Nanobody substitutions against a Naviculales acyl carrier protein

A helical glutamate stood out on the target, an acyl carrier protein from Naviculales, because several side chains of the starting nanobody's CDR2 converged on it. Nearby lay aspartates and a nonpolar patch of proline, alanine and leucine. All structures and outcomes here were computed, and none was checked by experiment.

Target sequence: MFSAARLVASRVATRATSHAIMGALRPPPPSLAYTMRHFSAPPAFLDPAEVLDRIVTVVKNFDQVDPAKVNPAVKFADDLGLDSLDIVEVVMAIEDEFAIEIPDQEADKMSSIADAVEYISTHPMAK

Starting nanobody: QVQLVESGGGLVQAGASLRLSCAASGSTFGIYTISLGWYRQAPGKQRELVAAIFDKTGRTNYADSVKGRFTISRDRAKNMVYLQMNSLKPEDTAVYYCNFFGWADGRRLQSWGQGTQVTVSS

Predicted complex (target, then binder):
Amino acid sequence: MFSAARLVASRVATRATSHAIMGALRPPPPSLAYTMRHFSAPPAFLDPAEVLDRIVTVVKNFDQVDPAKVNPAVKFADDLGLDSLDIVEVVMAIEDEFAIEIPDQEADKMSSIADAVEYISTHPMAK
Amino acid sequence: QVQLVESGGGLVQAGASLRLSCAASGSTFGIYTISLGWYRQAPGKQRELVAAIFDKTGRTNYADSVKGRFTISRDRAKNMVYLQMNSLKPEDTAVYYCNFFGWADGRRLQSWGQGTQVTVSS
Repeated sequence: MFSAARLVASRVATRATSHAIMGALRPPPPSLAYTMRHFSAPPAFLDPAEVLDRIVTVVKNFDQVDPAKVNPAVKFADDLGLDSLDIVEVVMAIEDEFAIEIPDQEADKMSSIADAVEYISTHPMAK
Repeated sequence: QVQLVESGGGLVQAGASLRLSCAASGSTFGIYTISLGWYRQAPGKQRELVAAIFDKTGRTNYADSVKGRFTISRDRAKNMVYLQMNSLKPEDTAVYYCNFFGWADGRRLQSWGQGTQVTVSS
């Protein structure tokens, strides 16, 4: 993808820690247990079927996207007609949905829903 | 439609190795293949993902409980998917299912094998 498109996504990186709460939570109050240890649950890789469902929903929510054209094989630019800004916004929405940051090199390779499903499904910290 | 048949399960001692095989047959016409994988289900528990291998790049993912001990692989020429299971533990006891995951006709598509039993004794 384009470096300029990625600049918008990098500014969103400051939100990376907000969803640690949804999984093995950093601040569960230890009020009942009085425990001296906090367990950080190991990250569980997400089931690819769940990942696909969530990504499809994210992509269908874009006004520019015809929901009937959405499938894993279609390319964001070539088949859905998204411009470079739209694609940055899609990548940012995916980052938000799964509570991760996607490095520029990986975002540049992410040309289709299937690419995103694979990346998220193989990410140890995706939630 | 895709058919999956697992083999290679059995009873083994803790610490042993076992290799599961999954033979895939049938047609993928009109189906976009996303991944192939292995799931398992112990008695009284929900089916859980063990390992997946993605069709386009061959990248893999693994459940934390098996990472470093199990390896998923495929032989495209033979339409086979394998799960090499090393350093087996009693908690690996389960029915193991081969899974095909794809997309067809505007929705996700999954196919499952019949399952093969793996029992690991102490």

Numbering runs sequentially along each chain, without an antibody scheme. Each step altered the incumbent, the best design so far, and was compared with it.

Step 1. L36F in CDR1 and R107S in CDR3 replaced binder residues that made no lasting contact with the target. The pair brought a predicted gain and became the incumbent. Neither new side chain engaged the target, so the contacts did not explain the improvement.

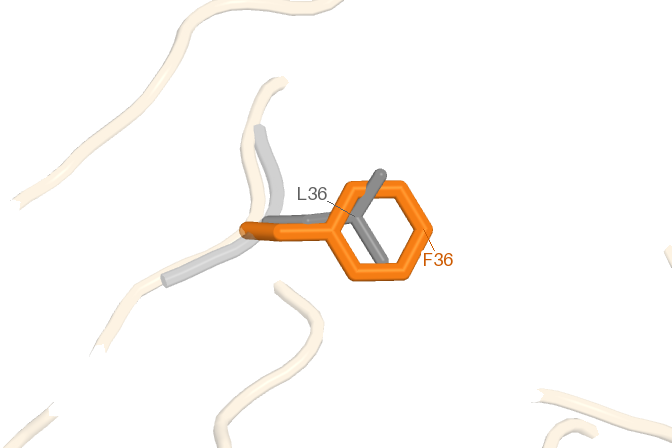
L36F, with no target residue near enough to draw; close-ups show old side chains in gray, new ones in orange and target residues in blue. Dashes in these pictures mark polar contacts in a single prediction; only those that persist from model to model count as bonds in the text.

Step 2. F54N changed a CDR2 ring that lay against target Pro48, Glu118, Ser121 and Thr122, while W103F shrank a CDR3 ring resting on target Leu52, Asn71 and Pro72. The predicted loss was large, and the incumbent stayed. No reliable binding arrangement emerged. Losing nonpolar surface at both ends of the site was a plausible cause, though neither substitution was isolated.

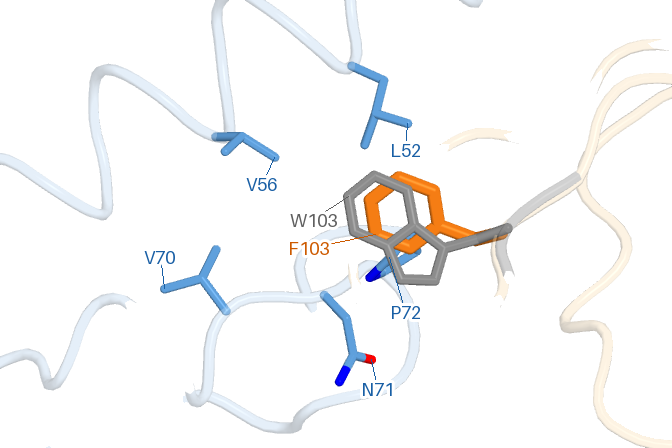
W103F, overlaid on the earlier design's pose, with target Leu52, Val56, Val70, Asn71 and Pro72.

Step 3. Y32P removed the CDR1 ring covering target Pro72, Ala73 and Ala114. N61R replaced a CDR2 residue that touched target Phe45 and Thr122 and hydrogen-bonded to the Ser121 backbone. Together they were predicted to be severely damaging and were dropped. Pro32 made no stable contact, Arg61 bonded to the target's Ala44 backbone instead, and binder Arg59 lost its hydrogen bond to Thr122. Uncovering the Pro72 patch may have contributed.

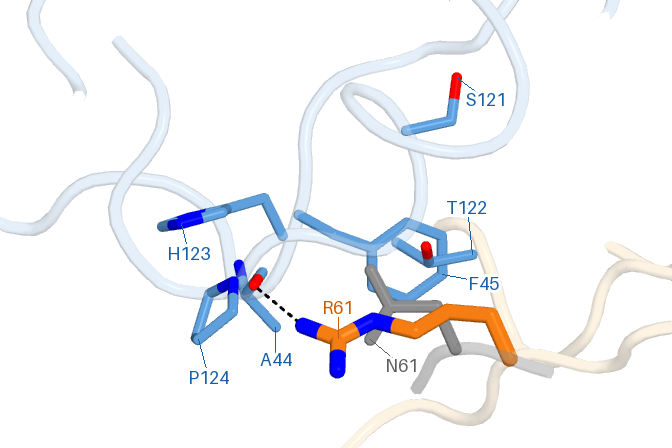
N61R with target Ala44, Phe45, Ser121, Thr122, His123 and Pro124.

Step 4. K56S in CDR2 and R108S in CDR3 replaced residues salt-bridged to target Asp115 and Asp53, respectively. Arg108 also lay against target Ala49 and bonded to its backbone. A predicted loss left the incumbent in place. Ser56 made a backbone hydrogen bond with target Glu118, Ser108 only grazed Leu52, and binder Arg59 traded Thr122 for a salt bridge to Glu106. Removing positive charges from beside the aspartates probably cost more than this recovered.

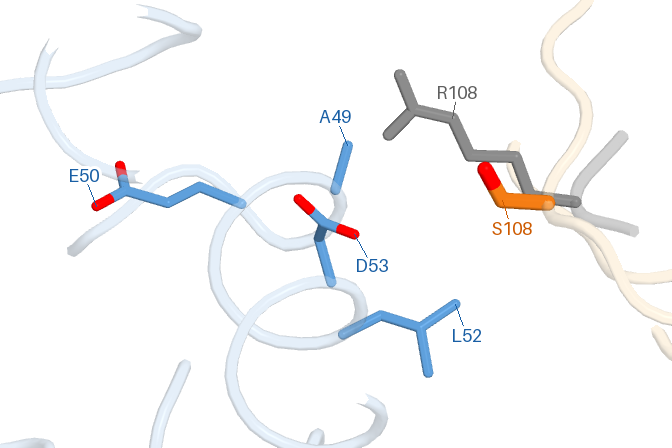
R108S with target Ala49, Glu50, Leu52 and Asp53.

Step 5. R108S was tried alone, again replacing the partner of target Ala49 and Asp53. It was predicted to be damaging and was not kept. Serine merely brushed target Leu52, and binder Arg59 again lost its bond to Thr122. In this background, the short side chain apparently could not replace arginine's reach and charge.

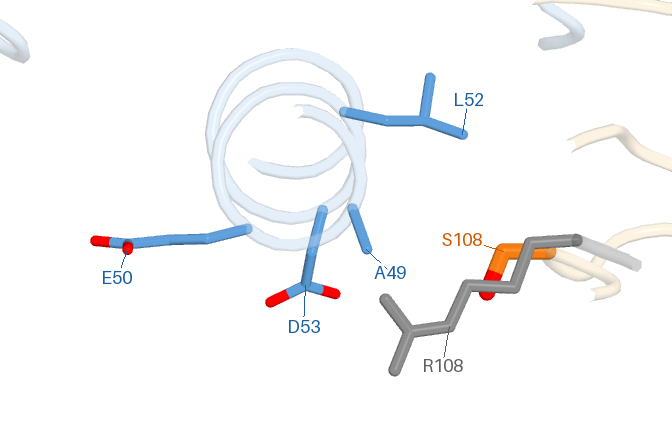
R108S beside target Ala49, Glu50, Leu52 and Asp53.

Step 6. I34E placed an acid in CDR1 where isoleucine touched target Pro72, and R59I replaced the CDR2 arginine bonded to target Thr122. The variant was discarded after a large predicted loss. It could not be placed on the target with confidence. A carboxylate would be expected to suit a nonpolar patch on an acidic protein poorly, but Ile59 could also have been responsible.

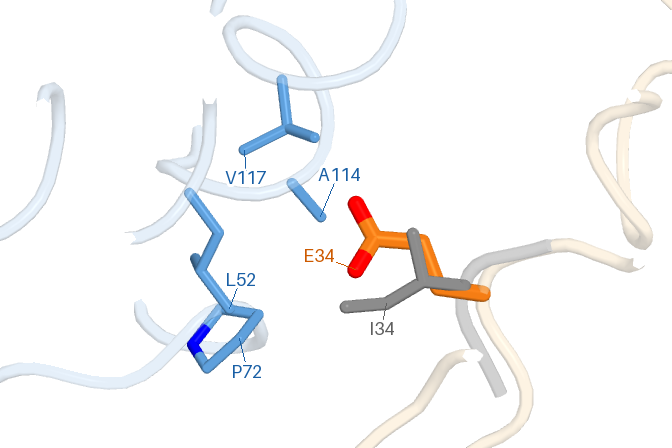
I34E, overlaid on the earlier design's pose, with target Leu52, Pro72, Ala114 and Val117.

Step 7. R59L and R108S replaced the arginines that engaged target Thr122 and the Ala49/Asp53 pair, respectively. This combination was predicted to be advantageous and became the incumbent. Both new residues made only glancing contact, and binder Ile34 slipped off Pro72, but binder Lys56 and Thr57 gained backbone hydrogen bonds with target Glu118. Since the variant differed from step 5 only by R59L, leucine accounted for the reversal, perhaps by letting CDR2 settle against the helix.

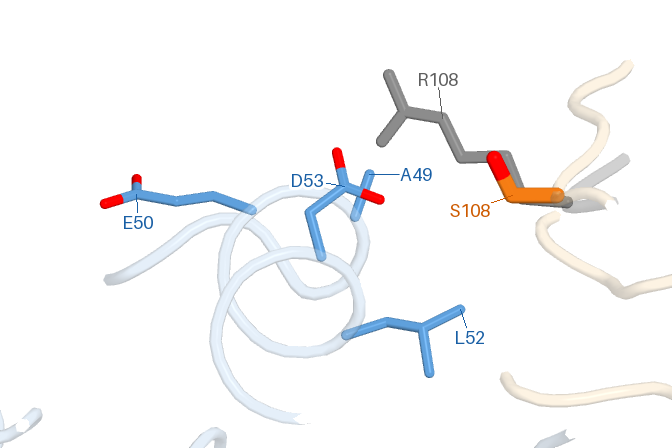
R108S near target Ala49, Glu50, Leu52 and Asp53.

Step 8. F101L exchanged the CDR3 ring lying on target Pro48, Ala49 and Leu52 for a smaller aliphatic group. A predicted gain followed, and the substitution was carried forward. Leucine kept the same partners, while binder Ile34 returned to Pro72 and Ser108 formed a hydrogen bond to target Asp53. Less bulk probably allowed neighboring residues to seat more closely.

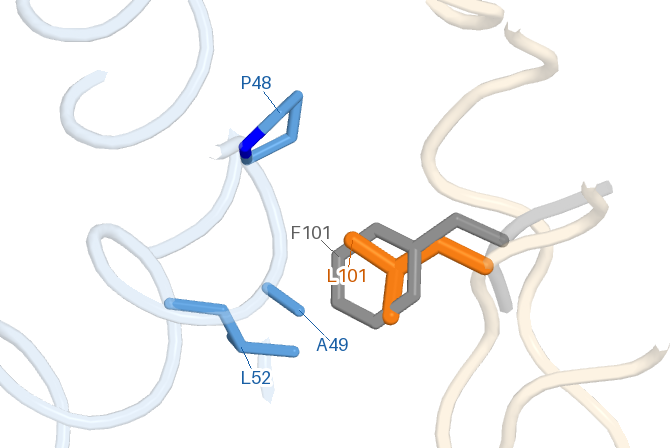
F101L with target Pro48, Ala49 and Leu52.

Step 9. I34P replaced the CDR1 isoleucine on target Pro72, and D55S changed a CDR2 residue that scarcely reached target Glu118. The pair was predicted to be damaging and was set aside. Pro34 left Pro72 and only skimmed Leu52 and Glu118, while Ser55 remained marginal. Lost packing or proline's backbone constraint might explain the result, although Asp55 could have helped shape its loop.

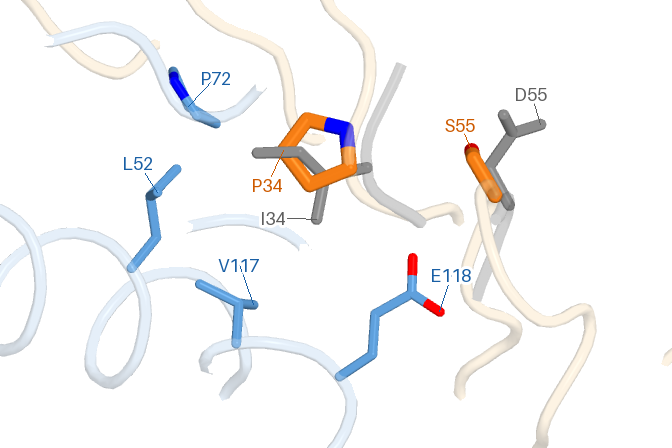
I34P and D55S with target Leu52, Pro72, Val117 and Glu118.

Step 10. L59R restored the CDR2 arginine and Q110N shortened a CDR3 side chain, at positions that lightly touched target Thr122 and Ala49, respectively. The outcome was a predicted loss, so the incumbent held. Arg59 formed a salt bridge to target Glu106, Asn110 stayed peripheral, and binder Ser108 lost its bond to Asp53. The new ion pair may have been too exposed to compensate.

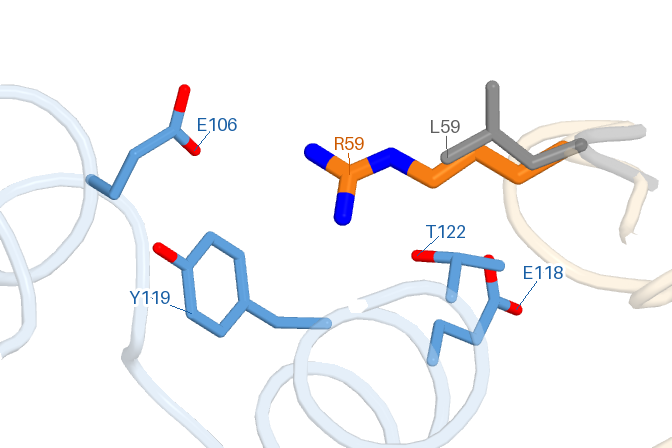
L59R with target Glu106, Glu118, Tyr119 and Thr122.

Step 11. N61L replaced the CDR2 asparagine contacting target Phe45, Ser121 and Thr122, and S108N changed the CDR3 serine bonded to target Asp53. They were predicted to be tolerated, without displacing the incumbent. Asn108 kept its position's hydrogen bond, whereas Leu61 gave up the backbone bond and leaned on Phe45 and Ser121. Binder Leu59 settled on Thr122 as framework Leu49 left Phe45. These exchanges seemed to balance.

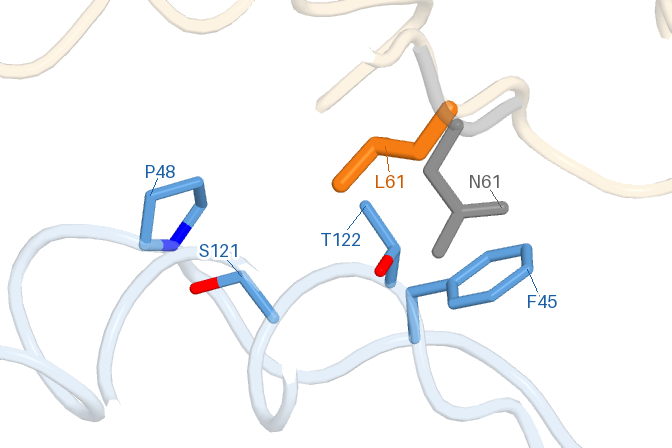
N61L with target Phe45, Pro48, Ser121 and Thr122.

Step 12. Y32R replaced the CDR1 ring over target Pro72, Ala73 and Ala114, and L59R changed the leucine at the edge of target Thr122. Neither was retained, as the pair gave a predicted loss. Arg32 touched only Ala73, while Arg59 met Thr122 and bridged to Glu106. A flexible, charged chain probably covered the patch less well than tyrosine, but Arg59 may have shared the cost.

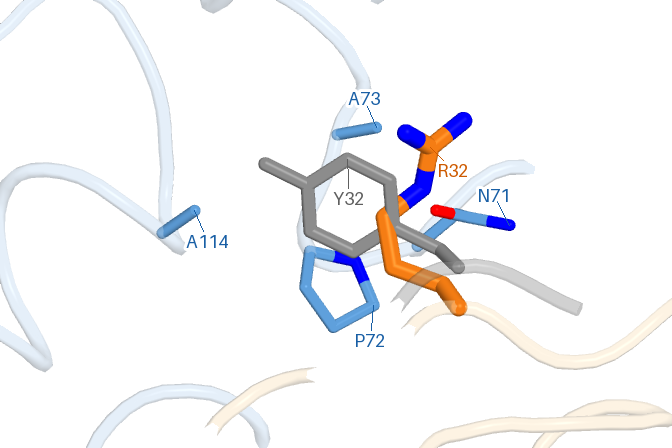
Y32R with target Asn71, Pro72, Ala73 and Ala114.

Step 13. F54M replaced the CDR2 ring spanning target Pro48, Glu118, Ser121 and Thr122, and W103V replaced the CDR3 ring spanning Leu52, Val56, Asn71 and Pro72. A large predicted loss ruled the pair out. Met54 missed Thr122, and Val103 reached only Pro72. Binder Tyr32 and Ile34 left Pro72 and Lys56 lost its Glu118 bond, despite new packing near target Asp47 and Pro48. Hydrophobicity without the rings' breadth appeared insufficient.

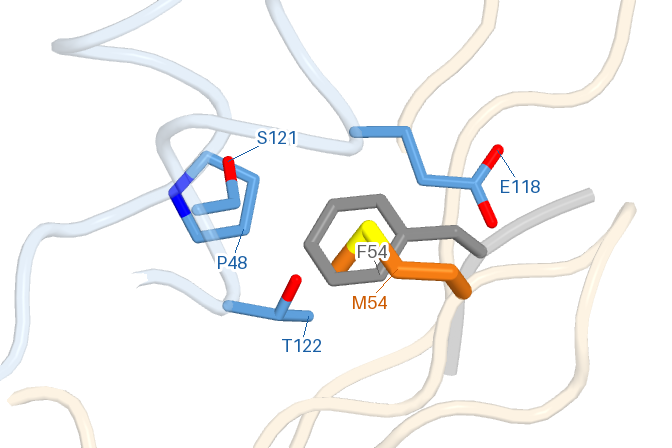
F54M with target Pro48, Glu118, Ser121 and Thr122.

Step 14. T57G removed a CDR2 side chain that lay against target Glu118 and hydrogen-bonded to it. The predicted result was essentially unchanged, and the incumbent remained. Gly57 preserved the backbone bond to Glu118, and binder Gly58 gained one as Lys56 lost its own. The loop's main chain apparently could hold this glutamate without the threonine hydroxyl.

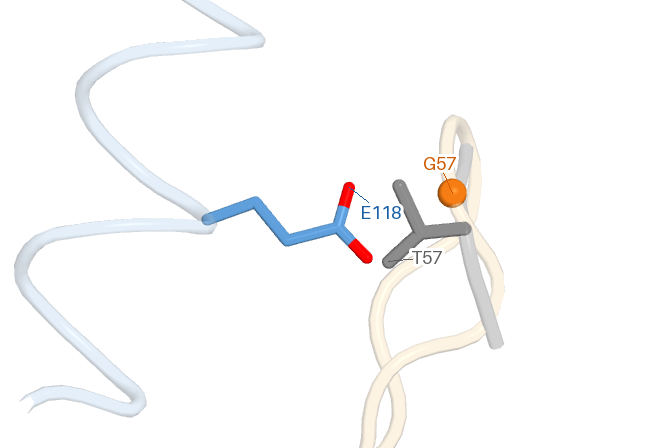
T57G with target Glu118.

Step 15. S35M lengthened a CDR1 residue that just reached target Pro48, and L101Y enlarged the CDR3 residue on Pro48, Ala49 and Leu52. Predicted to be strongly damaging, they were rejected. Met35 took up the Pro48 contact and Tyr101 lost it. Binder Phe54 left Thr122, and Lys56 and Thr57 lost their backbone bonds to Glu118. Added bulk around Pro48 may have pushed CDR2 out of position.

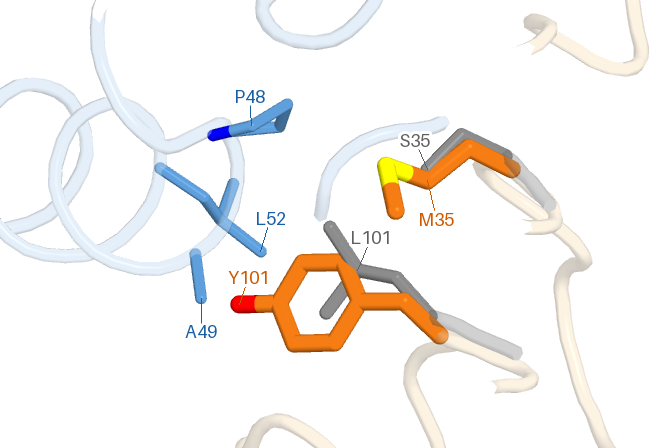
L101Y and S35M with target Pro48, Ala49 and Leu52.

Step 16. S35A removed the hydroxyl from the CDR1 serine bordering target Pro48. It was predicted to be tolerated but offered no gain and was not adopted. Alanine made no persistent contact, suggesting that serine's light touch mattered little.

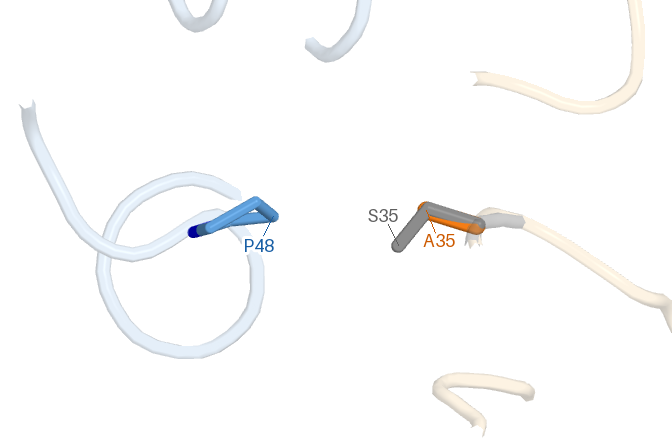
S35A with target Pro48.

The best design overall came from step 8 and carried L36F, R59L, F101L, R107S and R108S. It had a confidently modelled interface and showed a large predicted gain over the start.

Final nanobody: QVQLVESGGGLVQAGASLRLSCAASGSTFGIYTISFGWYRQAPGKQRELVAAIFDKTGLTNYADSVKGRFTISRDRAKNMVYLQMNSLKPEDTAVYYCNFLGWADGSSLQSWGQGTQVTVSS

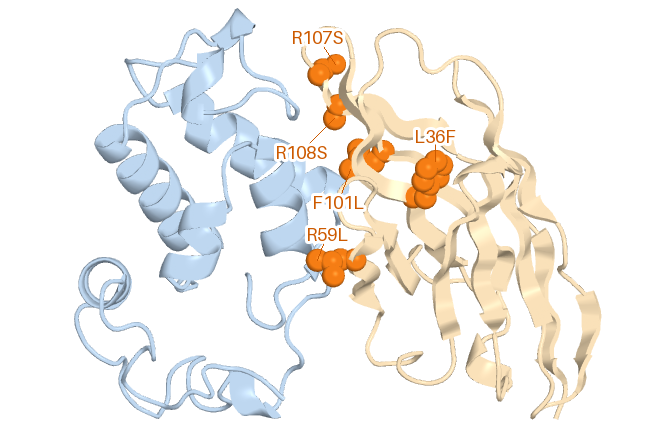
The final complex, with the target in pale blue, the binder in pale orange and side chains differing from the start as orange spheres.

For this target, the predictions favored broad aromatic cover from binder Tyr32 and Trp103 around target Pro72, supported by nonpolar Ile34, and from Phe54 between target Pro48 and Thr122. Support for these residues came from paired substitutions, so their individual weights remained uncertain. Near target Pro48, they favored leucine at binder position 101 and a small residue at 35.

Among polar contacts, the preferred design held target Glu118 through CDR2 backbone hydrogen bonds, with Lys56 facing Asp115 and framework Tyr39 bonded to Asp47. Leucine was favored over arginine at binder position 59. With that leucine present, serine or asparagine at 108 sufficed beside target Asp53, and position 61 accepted asparagine or leucine. The predictions argued against shrinking the aromatic anchors, placing charge or proline against the Pro72 patch, crowding Pro48, or assuming that an extra salt bridge meant a better interface.